The target was the Fe-S cluster assembly protein HesB from Paenibacillus: MNLAIMEINLGGAVMNLRITETAVSCLKQEWGFTDGDYIRVYVRYASGGSEAYALGILREKPENNDQIIQMSSGGFFIYMKQSDLWFLEERNLTIDAKGEDLLFLIE

The starting design was an 81-residue minibinder: MKDEKIMALLIQMAISGNIEKLKEVIQELKKEDSPQYEQVKKMKKQFLEWLEENEEDLTEEEAKEGFIFMLKKLKRIIERQ

Predicted starting complex, target first:
């Protein structure tokens, strides 16, 4: 049974959070995630990267009062807190993968 | 000239590292009836919430880099039309 994809309306802009099948497989096979895991996408300091800040992931459940955007895929609950959304500039996020690495595509 | 004045304010913010100068950018966007006003206002709120949640995990220099990084995104938003 496929879960319904939910879109969250943020003040007249619709932001979509998507994940590719390649990224789902990467999370299970390379990162050790399992069904039922909550995956938070968040803004982190990127030591040694080309830019000072980047997106990362955490295995973390949202708190009851958190305002989030979310989707379900591959047995995961994938979300961002509203406080991280400034990074997306109201654009869409696609989580993809190449090899063992996740790719965060903002479009 | 909205682009020139807004760019001057952004440069001042980058030099000072002072998020409070963002209030002046928002007021200028509102004064000029800019279509980016609501987006910039929302982004300020989100960024301040992010700082509150993360500042204890960052050194002062890392937080300053975050402020500068946010200003670069703000510049892109303002230049987008």

The site combined an aromatic patch, formed by target Y45, Y53, W86 and F87, with a polar border that included K81, S83, E89 and E90. The binder covered it with its third and fourth helices. All effects on binding described here, like the structures themselves, were computed by a structure prediction model and were not measured in a laboratory.

## Mutant 1: W50L

With W50L in helix 3, predicted affinity fell sharply from that of the starting design. The binder's tryptophan had rested against target V43, Y53, S83 and W86, whereas the mutant could not be placed reliably. Leucine probably offered too little surface to replace the broad indole ring.

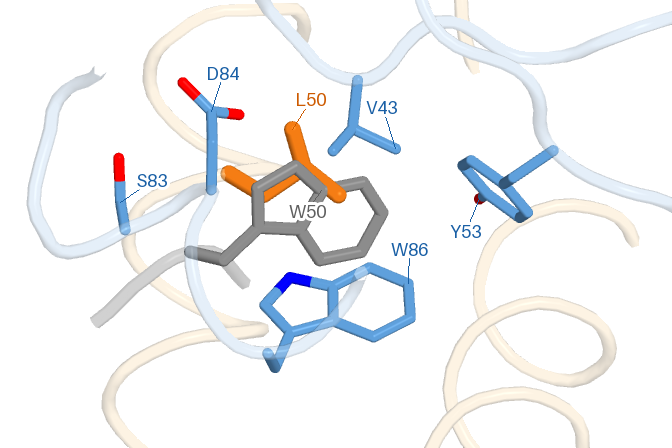
Binder swap W50L, with the old side chain in gray, the new one in orange and target V43, Y53, S83, D84 and W86 in blue. Each close-up shows one of several predicted models, with close polar atoms joined by dashes; some don't hold up in repeat predictions, and the text doesn't count them.

## Mutant 2: K73R

The helix 4 swap K73R scored below the starting design. Like lysine, arginine lay against target W86, F87 and E89, hydrogen-bonded to the F87 backbone and formed a salt bridge with E89. Elsewhere, binder I77 lost contact with target E89, while binder E65 gained packing against target Y45. These small shifts did not clearly explain the decline.

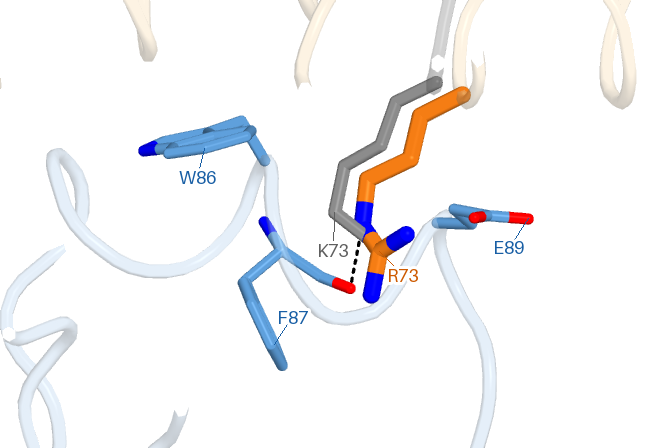
Binder swap K73R beside target W86, F87 and E89.

## Mutant 3: K42I, E53W, F69E

Together, K42I, E53W and F69E were predicted to destabilize the complex, and no dependable binding geometry emerged. The first two swaps removed the helix 3 charges that had paired with target E90 and K81, respectively. The third, in helix 4, put a carboxylate where a ring had touched target E51, Y53, W86 and F87. Lost salt bridges and a charge among aromatic rings were both plausible causes.

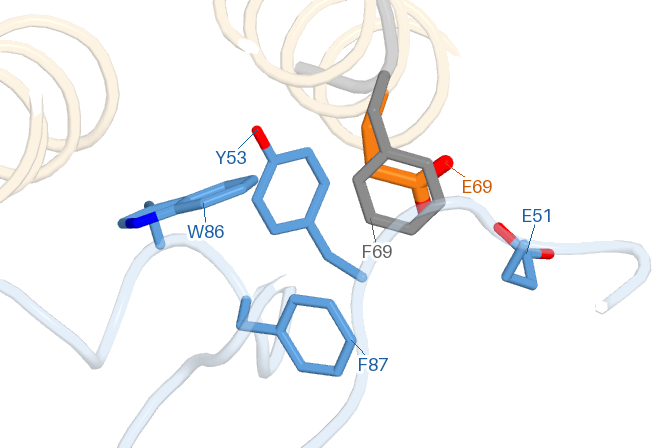
Binder swap F69E with target E51, Y53, W86 and F87.

## Mutant 4: G66M

G66M, in helix 4, raised predicted affinity greatly and gave the best design so far. Glycine, having no side chain, had only grazed target Y53, but methionine reached both Y53 and W86. Its flexible, nonpolar chain probably filled a gap beside the two rings. Binder W50 also gained packing and a hydrogen bond with target D84.

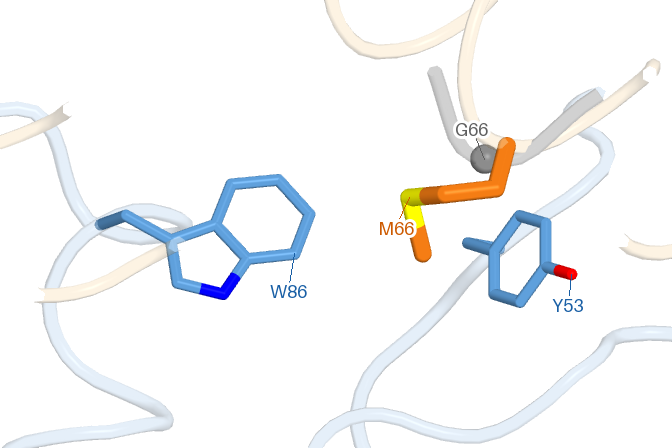
Binder swap G66M beside target Y53 and W86.

## Mutant 5: Q39V, F47Y, E62Q

Adding Q39V, F47Y and E62Q to the G66M design had a strongly negative predicted effect. In helix 3, binder Q39 had contacted target E89 and E90, and binder F47 had touched target W86. In helix 4, binder E62 had lain against target Y45. The mutant's placement was too uncertain to show which contacts had suffered.

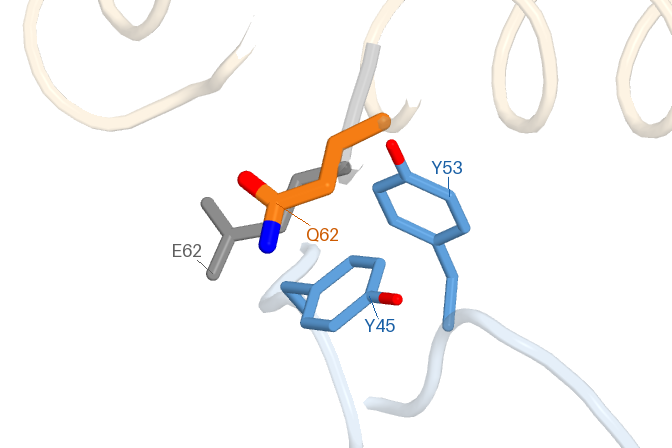
Binder swap E62Q with target Y45 and Y53.

## Mutant 6: Q39K, E49Q, F69A

The modelled interface deteriorated with Q39K, E49Q and F69A. Binder K39 formed a salt bridge with target E90, but binder K42 lost its own, and Q49 in helix 3 simply kept the contact with target S83. Binder A69 touched only target Y53, giving up E51, W86 and F87. That loss of nonpolar cover was a likely cause, although it was not tested alone.

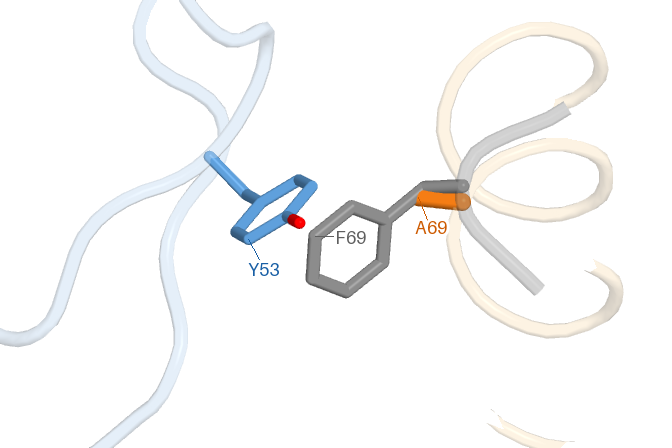
Binder swap F69A near target Y53, with the old binder laid onto the new pose.

## Mutant 7: F69I

F69I left predicted affinity essentially unchanged, and the G66M design remained the best so far. Isoleucine kept contact with target E51 and W86 and reached G49, while leaving Y53 and F87. An aromatic ring therefore seemed dispensable at binder position 69, given a sizeable aliphatic replacement.

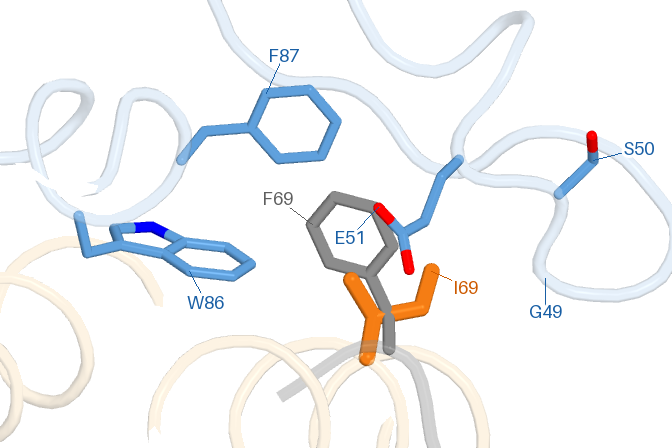
Binder swap F69I with target G49, E51, W86 and F87, the old binder superimposed on the new pose.

## Mutant 8: Q39V, K44A, F69I

The combination of Q39V, K44A and F69I scored above the G66M design and was carried forward. Binder V39 still touched target E90 but could not make glutamine's hydrogen bond to the target E89 backbone. Position 44, in helix 3, had no lasting target contact before or after, and binder I69 sat as in mutant 7. Binder L58 and M66 newly met target Y45. Since F69I alone had been neutral, the gain presumably required at least one of the other swaps.

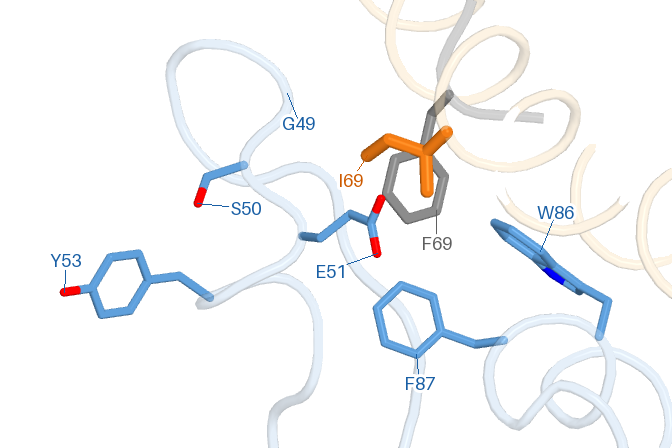
Binder swap F69I among target G49, E51, Y53, W86 and F87.

## Mutant 9: E49P, E65A, I69V

Predicted affinity fell when E49P, E65A and I69V were added to the best design so far. Binder P49 nearly lost touch with target S83, and proline, which lacks a backbone NH, may have strained helix 3. In helix 4, A65 gave up hydrogen bonds to target Y45 and the G49 backbone, while binder V69 retained only target W86. Any of the three could have contributed.

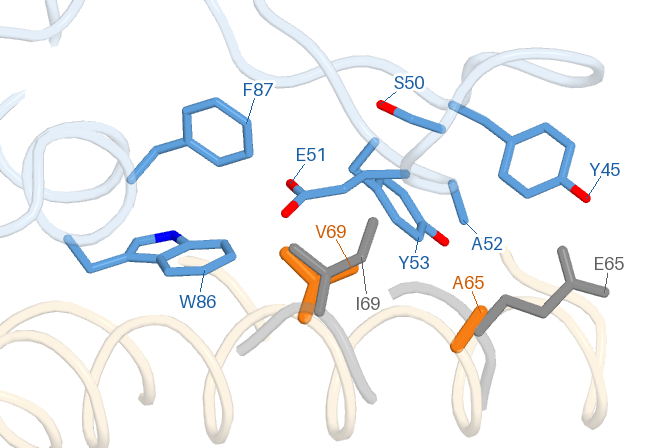
Binder swaps I69V and E65A with target Y45, E51, A52, Y53 and W86.

## Mutant 10: E62Q

On its own, E62Q had a negative predicted effect. Glutamine lay against target Y45 just as glutamate had, but binder I69 lost its contacts with target G49, E51 and W86. Because the two side chains are similar in size, the charge may have helped position helix 4, although the local contacts did not reveal how.

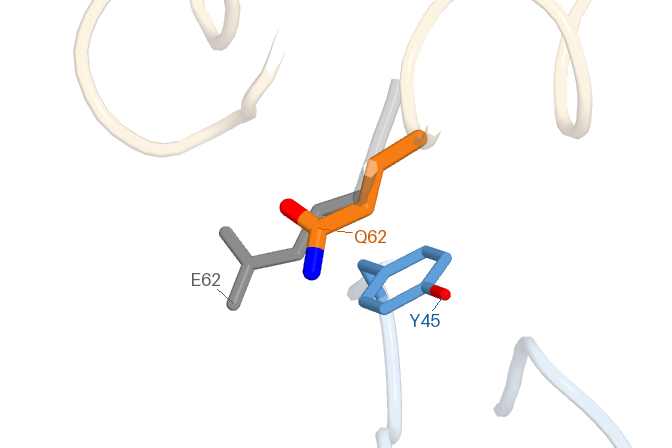
Binder swap E62Q next to target Y45.

## Mutant 11: E49Y

E49Y scored far below the best design so far. Tyrosine preserved the contact with target S83, so the site itself offered little explanation. Farther away, binder E53 paired with target R40, and binder I69 moved from target G49, E51 and W86 to Y53. The bulky ring, or the lost charge, may have shifted how the binder sat.

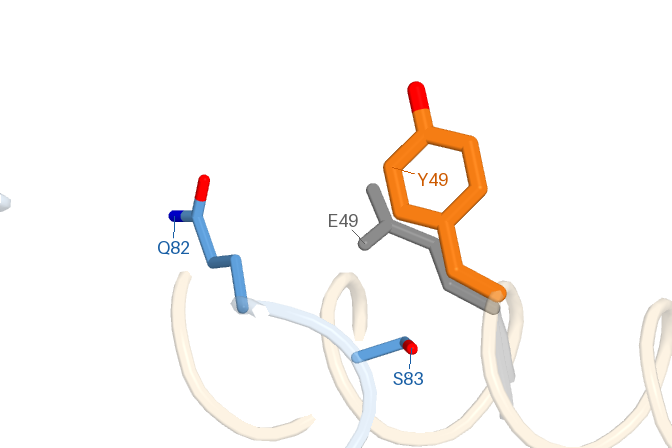
Binder swap E49Y beside target Q82 and S83.

## Mutant 12: F47Y, E62D, E65L

With F47Y, E62D and E65L, the modelled interface deteriorated. Binder Y47 stayed on target W86, and binder D62 exchanged target Y45 for hydrogen bonds to S47 and Y53. Binder L65 met target Y53 but could not replace glutamate's hydrogen bonds to Y45 and the G49 backbone. The new contacts apparently did not make up for those surrendered.

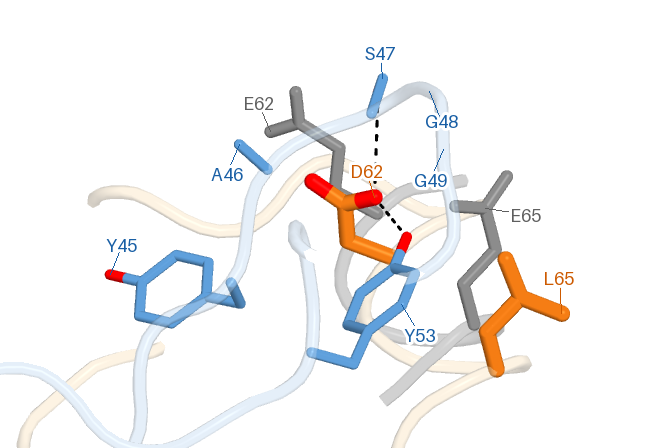
Binder swaps E62D and E65L with target Y45, S47, G49 and Y53.

## Mutant 13: E49F, I69V, K72E

The swaps E49F, I69V and K72E lowered predicted affinity. Binder F49 still touched target S83, and binder V69 held target W86 while trading G49 and E51 for Y53. In helix 4, K72 had brushed target E51, whereas binder E72 made no persistent contact. Binder K73 and R76 also lost salt bridges to target E51, perhaps because the added negative charge repelled it.

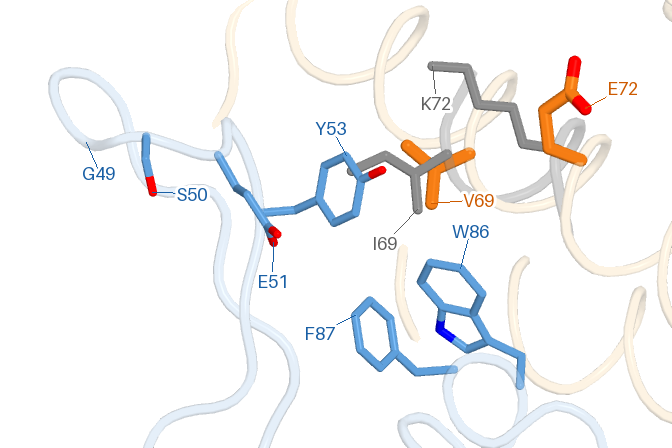
Binder swaps I69V and K72E with target G49, E51, Y53 and W86.

## Mutant 14: F47A, M70L, K72R

F47A, M70L and K72R were jointly predicted to stabilize the complex, and this mutant became the best design so far. Binder A47 in helix 3 and L70 in helix 4 both stayed against target W86, while binder R72 had no regular target partner. Binder W50 regained contacts with target Y53 and D84 that it had lost in mutant 8, although binder L58 and M66 left target Y45. Less bulk around target W86 may have let the helices settle better, but no single swap could be credited.

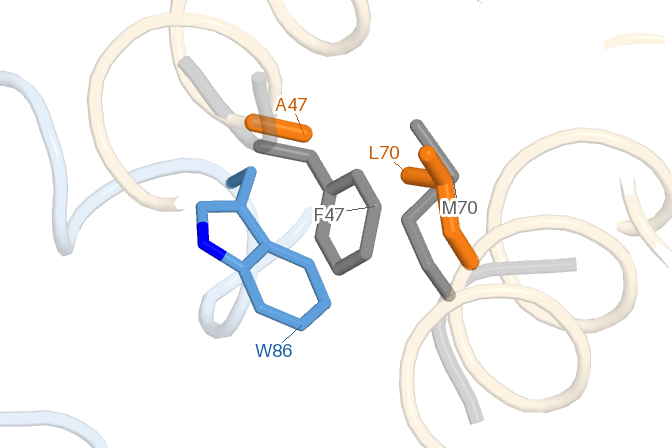
Binder swaps F47A and M70L around target W86.

## Mutant 15: E62F, E65K, R80G

Predicted affinity dropped steeply with E62F, E65K and R80G, all in helix 4. Both binder glutamates had rested against target Y45, with E65 also hydrogen-bonding to it. Binder R80 had formed a salt bridge with target E89, despite lying near the like-charged target R91. The mutant had no trustworthy placement, possibly because contacts at both ends of the helix were disturbed at once.

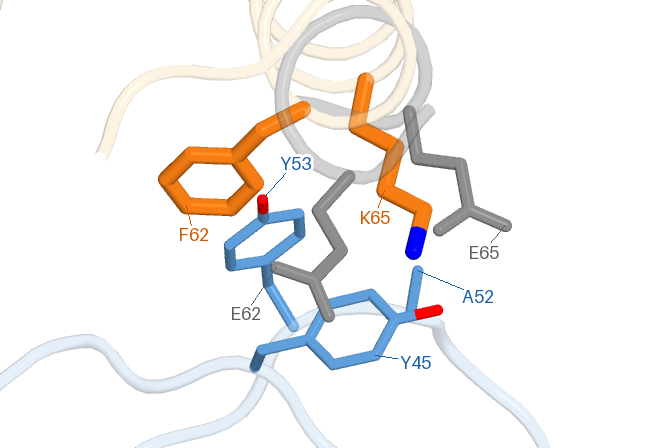
Binder swaps E65K and E62F with target Y45, A52 and Y53, the mutant laid onto the earlier design's pose.

## Mutant 16: K73N

K73N was predicted to destabilize the complex severely. Lysine had stretched along target W86 and F87, bonding to the F87 backbone and pairing with E89, whereas the short, neutral asparagine scarcely reached E89. Binder L70 also lost contact with target W86. Reach and charge probably both mattered, and the earlier decline with arginine suggested that shape did too.

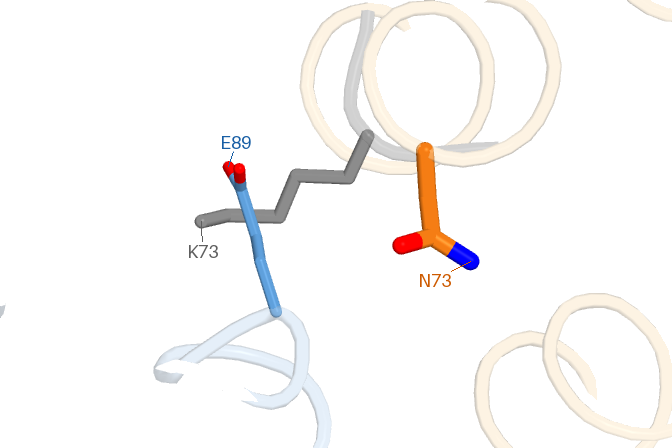
Binder swap K73N near target E89, with the old binder overlaid on the new pose.

## The resulting design

Mutant 14 was the best design overall and scored far above the start, with a confidently predicted interface. It carried Q39V, K44A, F47A, G66M, F69I, M70L and K72R.

Its sequence was: MKDEKIMALLIQMAISGNIEKLKEVIQELKKEDSPQYEVVKKMAKQALEWLEENEEDLTEEEAKEMFIILLRKLKRIIERQ

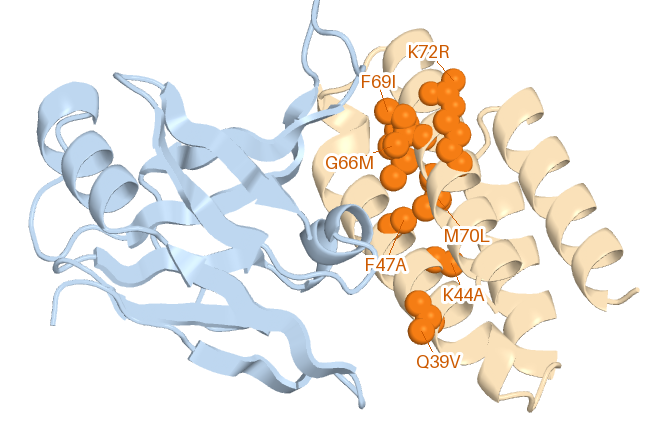
The whole final complex, with the target in pale blue, the binder in pale orange and the side chains that differ from the start as orange spheres.

The predictions favored a binder that covered target Y53 and W86 with well-fitted nonpolar side chains. The clearest preferences were tryptophan at binder position 50 and methionine in place of glycine at 66. Position 69 accepted phenylalanine or isoleucine, while smaller or charged residues appeared only in combinations that scored lower. Alanine at 47 and leucine at 70 suited target W86, though they were tested only within a group of swaps.

Around this core, the predictions favored lysine at binder position 73, facing target F87 and E89, and glutamate at binder positions 49 and 62, beside target S83 and Y45, respectively. Combined swaps gave weaker support for keeping binder K42, E53, E65 and R80 with their respective target partners E90, K81, Y45 and E89. The changes to avoid in the binder were shrinking W50, replacing K73 even with arginine, neutralizing E62 and placing an aromatic ring at position 49.